Designing a small helical binder for a bacterial UPF0235 protein

An arginine projects from a loop at one end of this site on the bacterial UPF0235 protein ENK20_03935. More arginines line the neighbouring strands and loops, giving a positively charged surface with a leucine among them.

Target sequence: MAAGASWCRWEDGDLLVQVRVQPRARHDAIEGVRAGRLLVRVTAPPAEGRANAAVARLLARACGVAPSRVELVRGAGGREKTLRVRGARRLPWEGGPA

The starting binder, a 91-residue minibinder: SLEDVLLDLYDAVMFLIDISEEQGDAELVARFKALKARADAAIANKDAEEGLRIAREAYDGARELIRRHGNSKDLERIAAELREVIRQLAQ

Modelled complex:
């Protein structure tokens, strides 16, 4: 059932992922889904687009694609972001859409 | 929103785990991991009162980290974030 799919969905073969980002963490990690968002920790600071790049790289790895296939589509300046993963080979976490 | 405040709490507890692990303080690591599990449940249940209890315990733990291992900019920021969470949940 798609009850937990609010955090990600398929759109024309791409995966749209809703994330909440914790910058300045000690390790890059995906921490699971909470409150309809995939929690993502990155070591990068929040400024200068470095956290955005780190999130994209982490999602690319989790989805089995090159980082160039991941783009930020919403939320550049906030903790809550939407990313598009072109050609995702797998979901970045359990409980996503089929 | 309540869920946003509870997520702020969860984030702060995760940082406290990070710092405790960096310091090699297994007791505080275990303590903050227990708070993390309770925060997970509070988020799922939208439980503001449990969130407030967790936030107060996390703040006490942050103070204990400072006492045991010294202060830092990271600990000051986390303590401030926890005070704000406490303020929001107490109203």
């Amino acid at each position: 059932m798609a009850a937990g799919a609010s955090w990600c969905r398929w759109e024309d073969g791409d995966l749209l992922v809703q994330v909440r980002v914790q910058p300045r963490a000690r390790h890059d990690a995906i921490e699971g889904v909470r409150a309809g968002r995939l929690l993502v920790r990155v070591t990068a600071p929040p400024a200068e687009g470095r956290a955005n790049a780190a999130v994209a790289r982490l999602l690319a790895r989790a989805c089995g694609v090159a980082p160039s296939r991941v783009e930020l589509v919403r939320g550049a300046g906030g903790r809550e972001k939407t990313l598009r993963v072109r050609g995702a080979r797998r979901l970045p976490w359990e409980g996503g859409p089929a | 929103s309540l869920e946003d405040v509870l997520l702020d709490l969860y984030d702060a507890v995760m940082f406290l785990i990070d710092i405790s692990e960096e310091q090699g303080d297994a007791e505080l690591v275990a303590r903050f991991k227990a708070l993390k599990a309770r925060a997970d449940a509070a988020i799922a249940n939208k439980d503001a009162e449990e969130g407030l209890r967790i936030a107060r315990e996390a703040y006490d733990g942050a103070r204990e980290l400072i006492r045991r291992h010294g202060n830092s900019k990271d600990l000051e920021r986390i303590a401030a974030e926890l005070r704000e969470v406490i303020r929001q949940l107490a109203q």

The binder lays its first helix across the site, from the target's Arg20 to that loop arginine, Arg26. Each candidate is made from the parent, the best design so far, and compared with it. All structures and effects described here are computed predictions, and none has been checked by experiment.

What happens with Phe15Asp and Gln23Lys, both in the binder's first helix?

Result: The pair is predicted to be deleterious. Phe15 rests against the target's Gln22, Arg24 and Ala25, while Gln23 has no lasting contact. Removing the ring may cost useful packing, but the candidate has no reliable pose to show this. The starting design remains the parent.

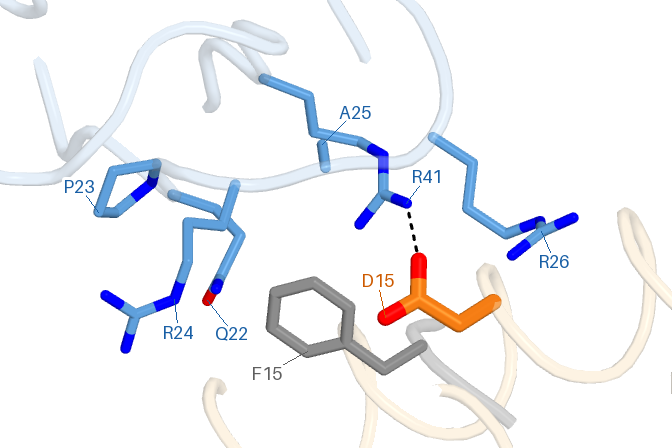
Phe15Asp near the target's Gln22, Arg24 and Ala25, with the old side chain gray, the new one orange and target residues blue. Here and below, any dashes link polar atoms that lie close in one sampled model; a bond that most other predictions lack is treated as absent in the text.

How do Tyr10Trp and Met14Glu, a helical turn apart, affect the binder?

Result: Predicted binding is weaker, and both are dropped. Tyr10 hydrogen-bonds to the target's Arg34 and lies against Leu39, and Met14 touches its Glu31 and Arg41. The candidate's placement is uncertain, though a glutamate at 14 could plausibly repel Glu31.

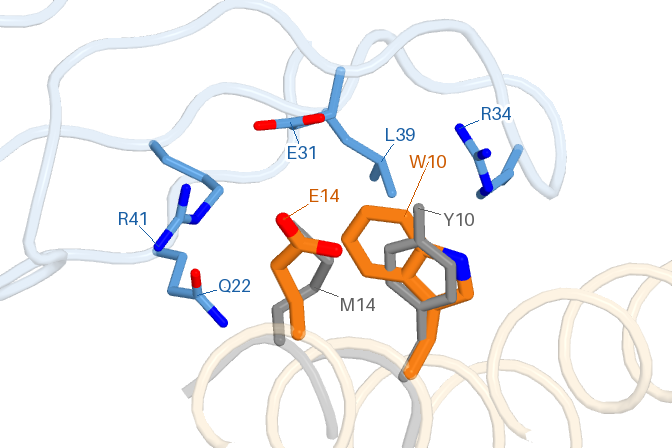
Tyr10Trp and Met14Glu with the target's Glu31, Arg34, Leu39 and Arg41.

What about Glu3Leu in the first helix with Asp40Gln in the second?

Result: Predicted affinity is much lower, so the parent stays. Glu3 touches the target's Ala35, and Asp40 forms a salt bridge with its Arg34. No dependable pose emerges, but losing two negative charges opposite a positive surface is a likely cost.

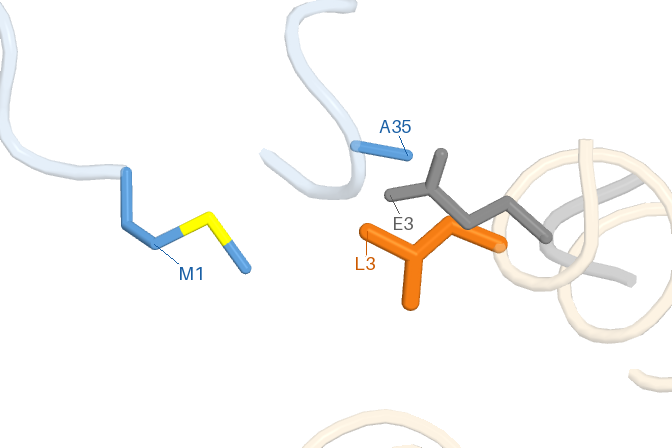
Glu3Leu beside the target's Met1 and Ala35.

Next, what do Leu7Phe and Met14Asn do?

Result: Together they are predicted to be deleterious, and neither is kept. Leu7 sits among the target's Arg20, Ala35 and Leu39, where a rigid ring may fit poorly. Asparagine is shorter and more polar than Met14. Without a trustworthy pose, the cause stays open.

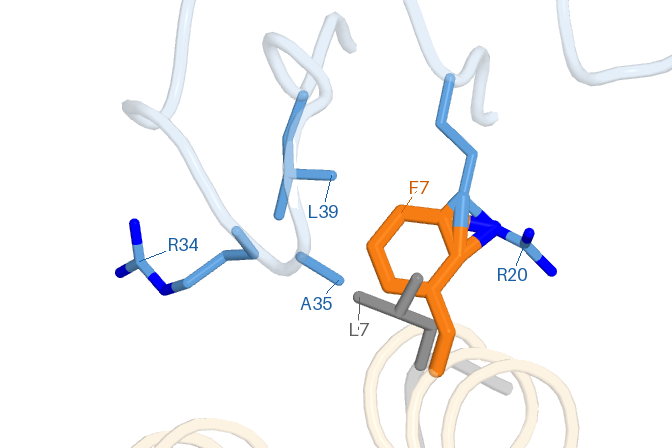
Leu7Phe among the target's Arg20, Arg34, Ala35 and Leu39.

How does the binder respond to Tyr10Val and Glu22Trp?

Result: Predicted binding is far weaker, and the parent is unchanged. Valine cannot make Tyr10's hydrogen bond to the target's Arg34, and tryptophan cannot make Glu22's salt bridge to its Arg26. The candidate cannot be placed with confidence, so neither loss can be singled out.

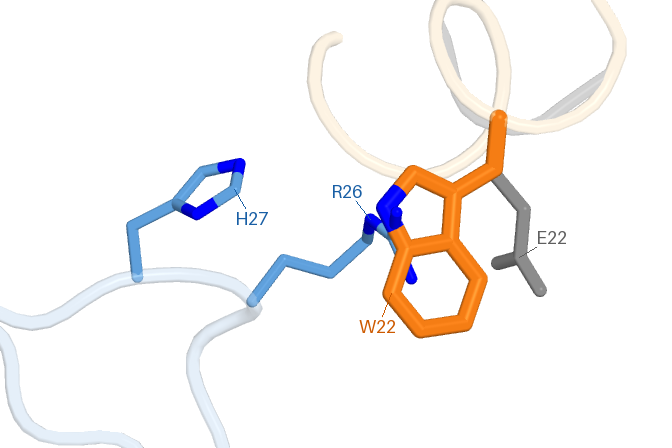
Glu22Trp near the target's Arg26 and His27, with the variant laid onto the earlier design's pose.

What follows from combining Tyr10Leu with Phe15Asp?

Result: The combination is predicted to be strongly beneficial and becomes the parent. Asp15 trades the ring's packing for a hydrogen bond to the target's Gln22 and a salt bridge to its Arg41. Leu10 gives up the tyrosine's hydrogen bond and only grazes Arg34 and Leu39.

Elsewhere, the binder's Ile19 meets Arg26, and its Leu7 leaves Ala35 and gains Arg34. Its Arg77 loses a like-charge approach to Arg24, though its Lys36 acquires one to Arg34. Since Phe15Asp fares poorly alongside Gln23Lys, its value may depend on the smaller residue at 10 letting the helix settle differently.

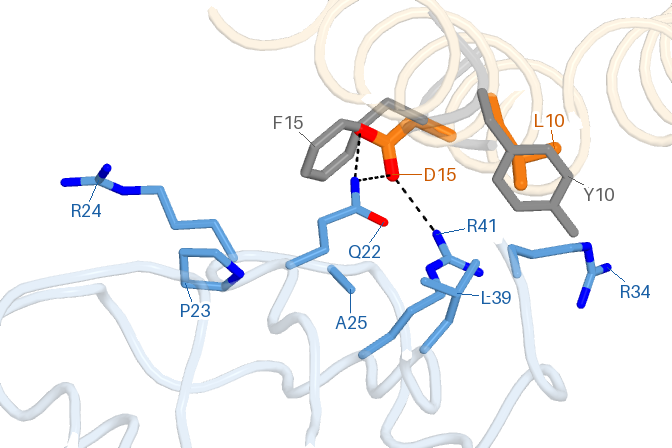
Phe15Asp and Tyr10Leu with the target's Gln22, Arg34, Leu39 and Arg41.

What is the effect of Ile19Thr and Glu22Lys, late in the first helix?

Result: Predicted affinity falls sharply, and both are discarded. Thr19 loses isoleucine's contact with the target's Arg26, and Lys22 replaces a salt bridge to that arginine with a like charge that hardly reaches it. The binder's Asp74 also lets go of Arg26, its Asp4 of Arg37 and its Leu7 of Leu39. Loosening the hold on this loop may unsettle the whole helix.

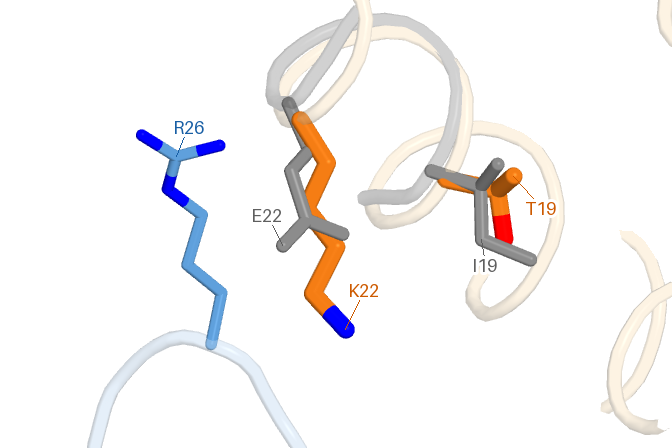
Glu22Lys and Ile19Thr by the target's Arg26, with the old binder laid onto the new pose.

What does Asp11Phe do together with Gln23Lys?

Result: Predicted binding is much stronger, and this candidate becomes the parent. Asp11 forms salt bridges with the target's Arg20 and Arg79 and touches Gln22. Phe11 gives up those bridges but nestles against Arg20, Gln22, Leu39 and Arg41. The binder's Asp4 now lies against Arg20 and pairs with its charge, and Leu10 settles against Arg34.

Arginine has a hydrocarbon stem and a flat charged tip, both of which suit an aromatic neighbour. Position 23 has no lasting contact before or after, so the ring is the likelier source of the gain, although it is not tested alone.

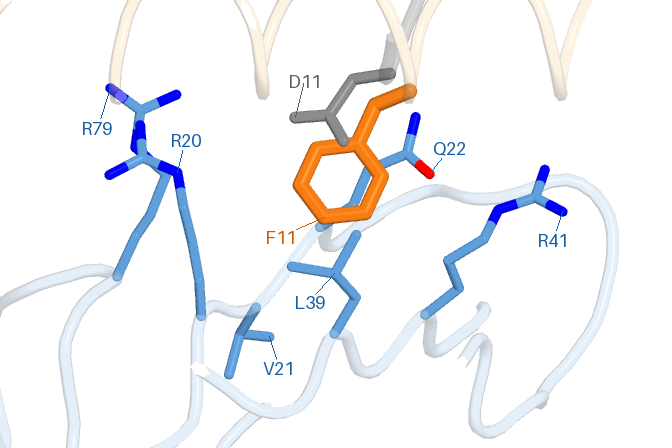
Asp11Phe among the target's Arg20, Gln22, Leu39, Arg41 and Arg79.

How do the two amides of Phe11Gln and Asp40Asn fare?

Result: They are predicted to be strongly deleterious and are not kept. Of the ring's partners on the target, Gln11 retains only Gln22. Asn40 hydrogen-bonds to Arg34 in place of a salt bridge, and the binder's Asp4 no longer lies against Arg20. The loss of packing and charge pairing probably outweighs relief of the like-charge approach between the binder's Lys36 and Arg34.

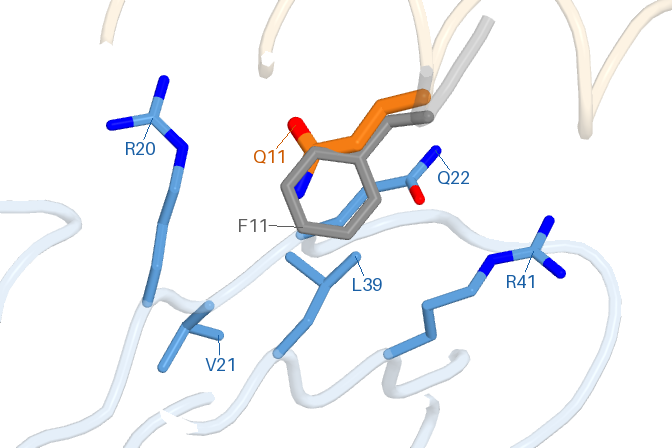
Phe11Gln with the target's Arg20, Gln22, Leu39 and Arg41.

What if Phe11Asp is paired with Asp18Asn?

Result: Predicted affinity is far lower, and the parent stands. Asp11 regains a salt bridge to the target's Arg20 and touches Gln22, but leaves Leu39 and Arg41. Asn18 still lies against Arg26, yet lacks Asp18's hydrogen bond to His27 and salt bridge to Arg41. Both mutations withdraw from Arg41, which may explain the size of the drop.

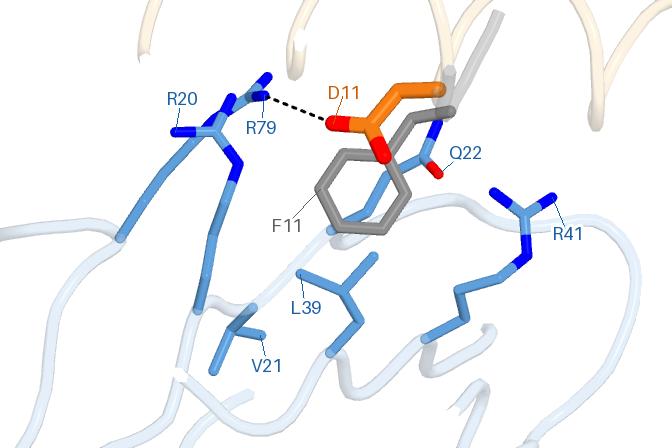
Phe11Asp with the target's Arg20, Gln22, Leu39, Arg41 and Arg79.

And Phe11Met with Asp18Gln, at the same two positions?

Result: This pair also makes predicted binding much weaker and is set aside. Methionine is hydrophobic but has no flat ring to lay against the target's arginines, and glutamine has no charge to offer Arg41. These are inferences from chemistry, since the candidate's pose is unreliable.

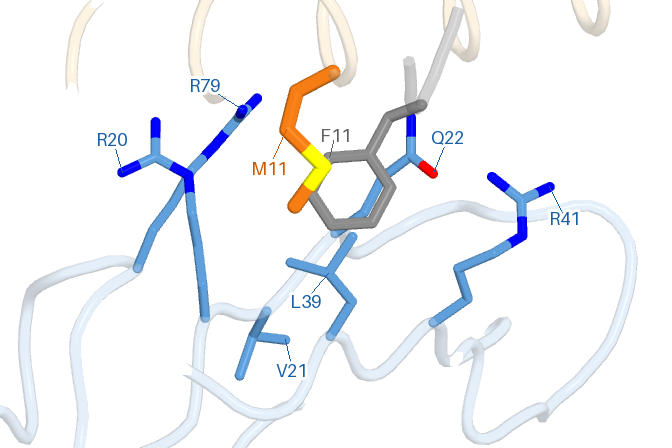
Phe11Met near the target's Arg20, Gln22, Leu39 and Arg41.

What do the neighbouring mutations Leu10Tyr and Phe11Tyr bring?

Result: They are predicted to be highly deleterious, so the parent is retained. Leu10 rests against the target's Arg34, with Phe11 next to it against Leu39. Two tyrosines add bulk and hydroxyl groups that may be hard to accommodate, but there is no convincing pose in which to check.

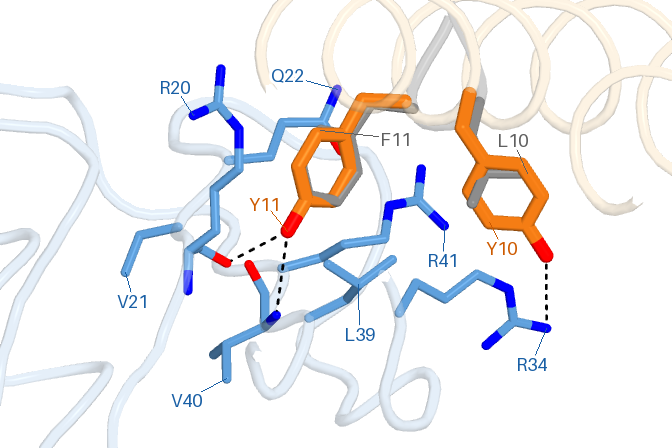
Phe11Tyr and Leu10Tyr with the target's Arg20, Arg34, Leu39, Val40 and Arg41.

How does the binder do with Phe11Glu and Asp18Glu?

Result: Predicted affinity is much lower, and neither is carried forward. Glu11 forms salt bridges with the target's Arg20 and Arg79 and touches Gln22, but abandons Leu39 and Arg41. Glu18 keeps Arg26 and the bridge to Arg41 while losing the hydrogen bond to His27. Even on this positive surface, extra charge pairing does not appear to make up for a poorer fit.

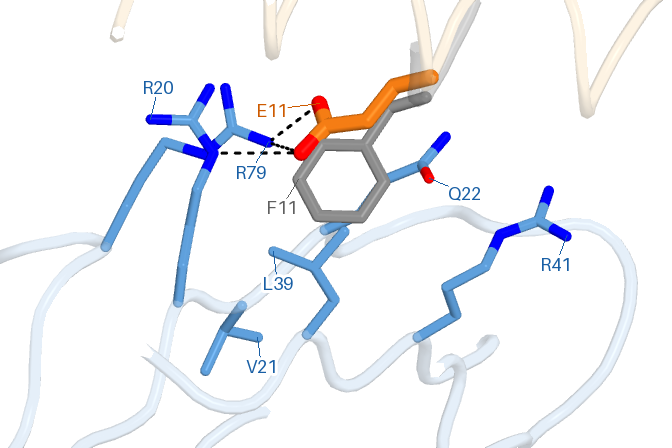
Phe11Glu with the target's Arg20, Gln22, Leu39, Arg41 and Arg79.

What comes of Glu22Asn with Ile43Val, in the second helix?

Result: Predicted binding weakens greatly, and the parent stays. Asn22 loses the salt bridge and only brushes the target's Arg26. Position 43 has marginal contact with Arg34 and Ala35 as either isoleucine or valine. The lost bridge is the visible explanation, although valine could also alter packing within the binder.

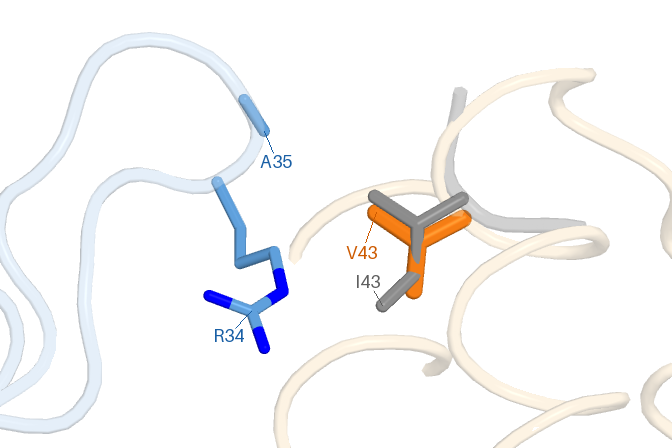
Ile43Val near the target's Arg34 and Ala35.

What about Glu3Asp together with Arg77Gly, in the fourth helix?

Result: The pair is predicted to be neutral, and the parent is kept. Asp3 preserves both the negative charge and the contact with the target's Ala35. Arg77 only skims the target's Arg24, so glycine removes little from the interface. These peripheral positions seem to allow some latitude.

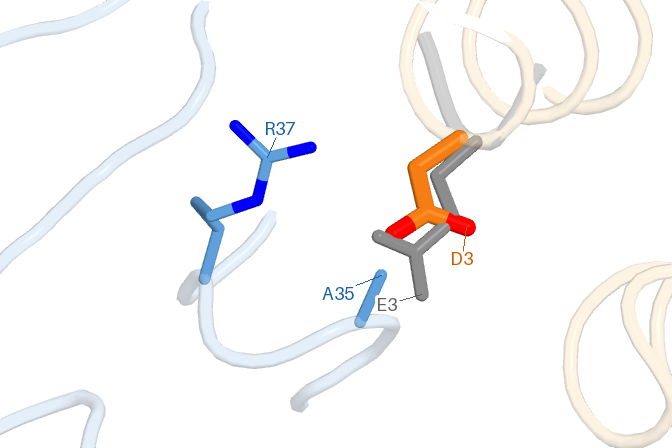
Glu3Asp near the target's Ala35 and Arg37.

What happens with Leu7Glu and Phe11Asp, one turn apart?

Result: The mutations are predicted to be strongly deleterious and are dropped. In the parent, Leu7 and Phe11 together cover the target's Leu39 and lie along Arg20. The candidate has no reliable pose, but carboxylates would be poor partners for that leucine and would crowd more negative charge beside the binder's Asp4 and Asp8.

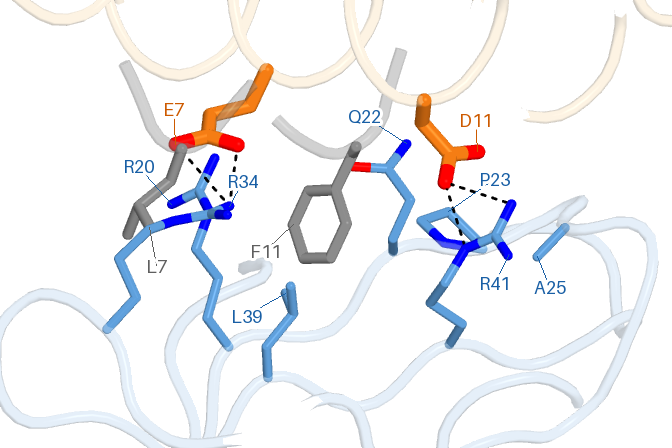
Phe11Asp and Leu7Glu with the target's Arg20, Gln22, Arg34, Leu39 and Arg41.

How do Met14Asn and Arg56Glu, in the third helix, compare with the parent?

Result: Predicted affinity is far lower, and neither is adopted. Asn14 scarcely reaches the target's Glu31 and Arg41, which methionine lies against. The binder also loses Leu10's packing with Arg34, Asp4's packing with Arg20 and Asp18's hydrogen bond to His27. Position 56 stays clear of the target, so Met14 may be helping to seat the helix, though an indirect effect of Arg56Glu remains possible.

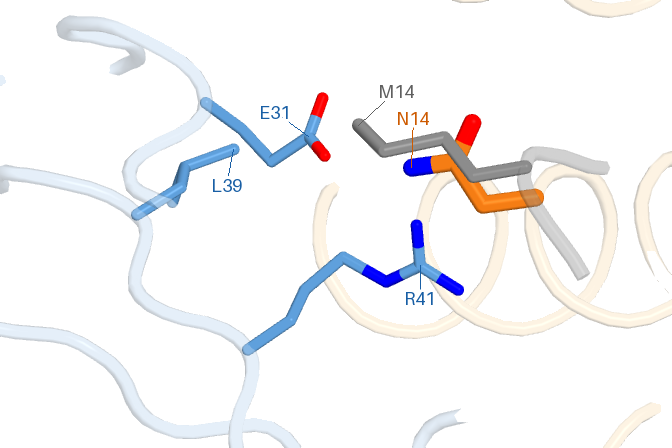
Met14Asn with the target's Glu31, Leu39 and Arg41.

What do the conservative mutations Phe11Tyr and Glu22Asp do?

Result: Predicted binding is much weaker, and the parent is unchanged. Tyr11 keeps the ring's contacts and adds hydrogen bonds to the backbone of the target's Arg20 and Val40, while Asp22 keeps the salt bridge to Arg26. Only the packing of the binder's Asp4 against Arg20 goes, so the contacts do not explain so large a drop.

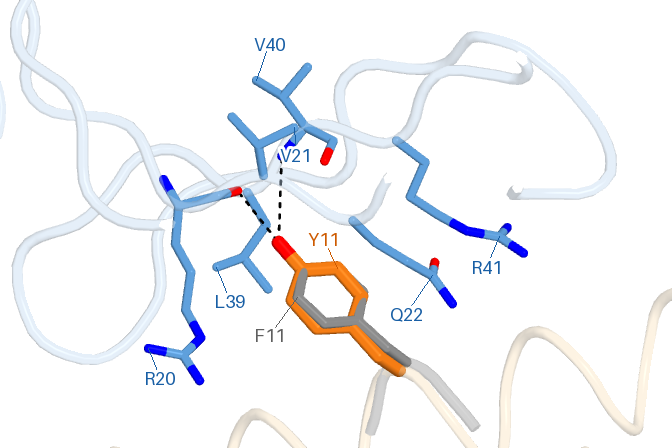
Phe11Tyr with the target's Arg20, Gln22, Leu39, Val40 and Arg41.

The best design overall carries Tyr10Leu, Asp11Phe, Phe15Asp and Gln23Lys. Its interface is modelled with confidence, and its predicted binding is far stronger than that of the starting design.

Its sequence: SLEDVLLDLLFAVMDLIDISEEKGDAELVARFKALKARADAAIANKDAEEGLRIAREAYDGARELIRRHGNSKDLERIAAELREVIRQLAQ

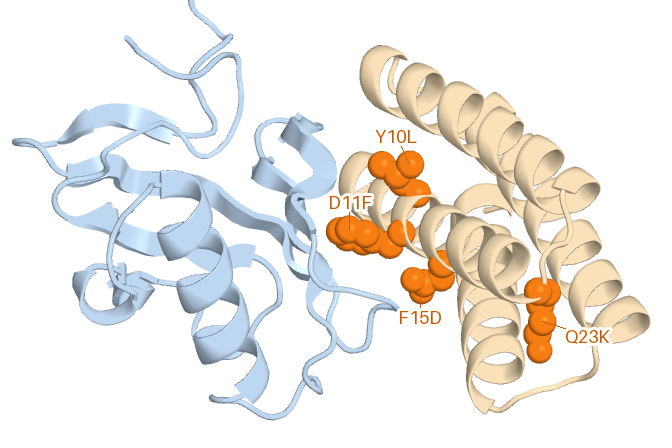
The whole final complex, with the target pale blue, the binder pale orange and the side chains that differ from the start as orange spheres.

The predictions favor a helix with a hydrophobic centre and acidic flanks. The binder's Phe11 lies against the target's Leu39 and between Arg20 and Arg41, supported by leucines at 7 and 10 and the long, nonpolar Met14. Around this centre, the binder's Asp4 pairs with the target's Arg20 and Arg37, Asp8 with Arg20 and Arg79, and Asp40 with Arg34. Its Asp15 and Asp18 share Arg41 and hydrogen-bond to Gln22 and His27 respectively. The target's loop residue Arg26 is held by Ile19's packing and the charges of Glu22 and Asp74.

The predictions disfavor polar or charged replacements at binder positions 7, 11 and 14, large rings at 10, and loss of the negative charge at 18, 22 or 40. Even close substitutes for Phe11, Asp18 and Glu22 appear only in candidates with lower predicted affinity, while positions 3 and 77 look more forgiving. Because every candidate changes two residues, these preferences are inferred from pairs. Overall, they favor covering the target's leucine and arginine stems with nonpolar side chains and placing carboxylates where they can reach the charged tips.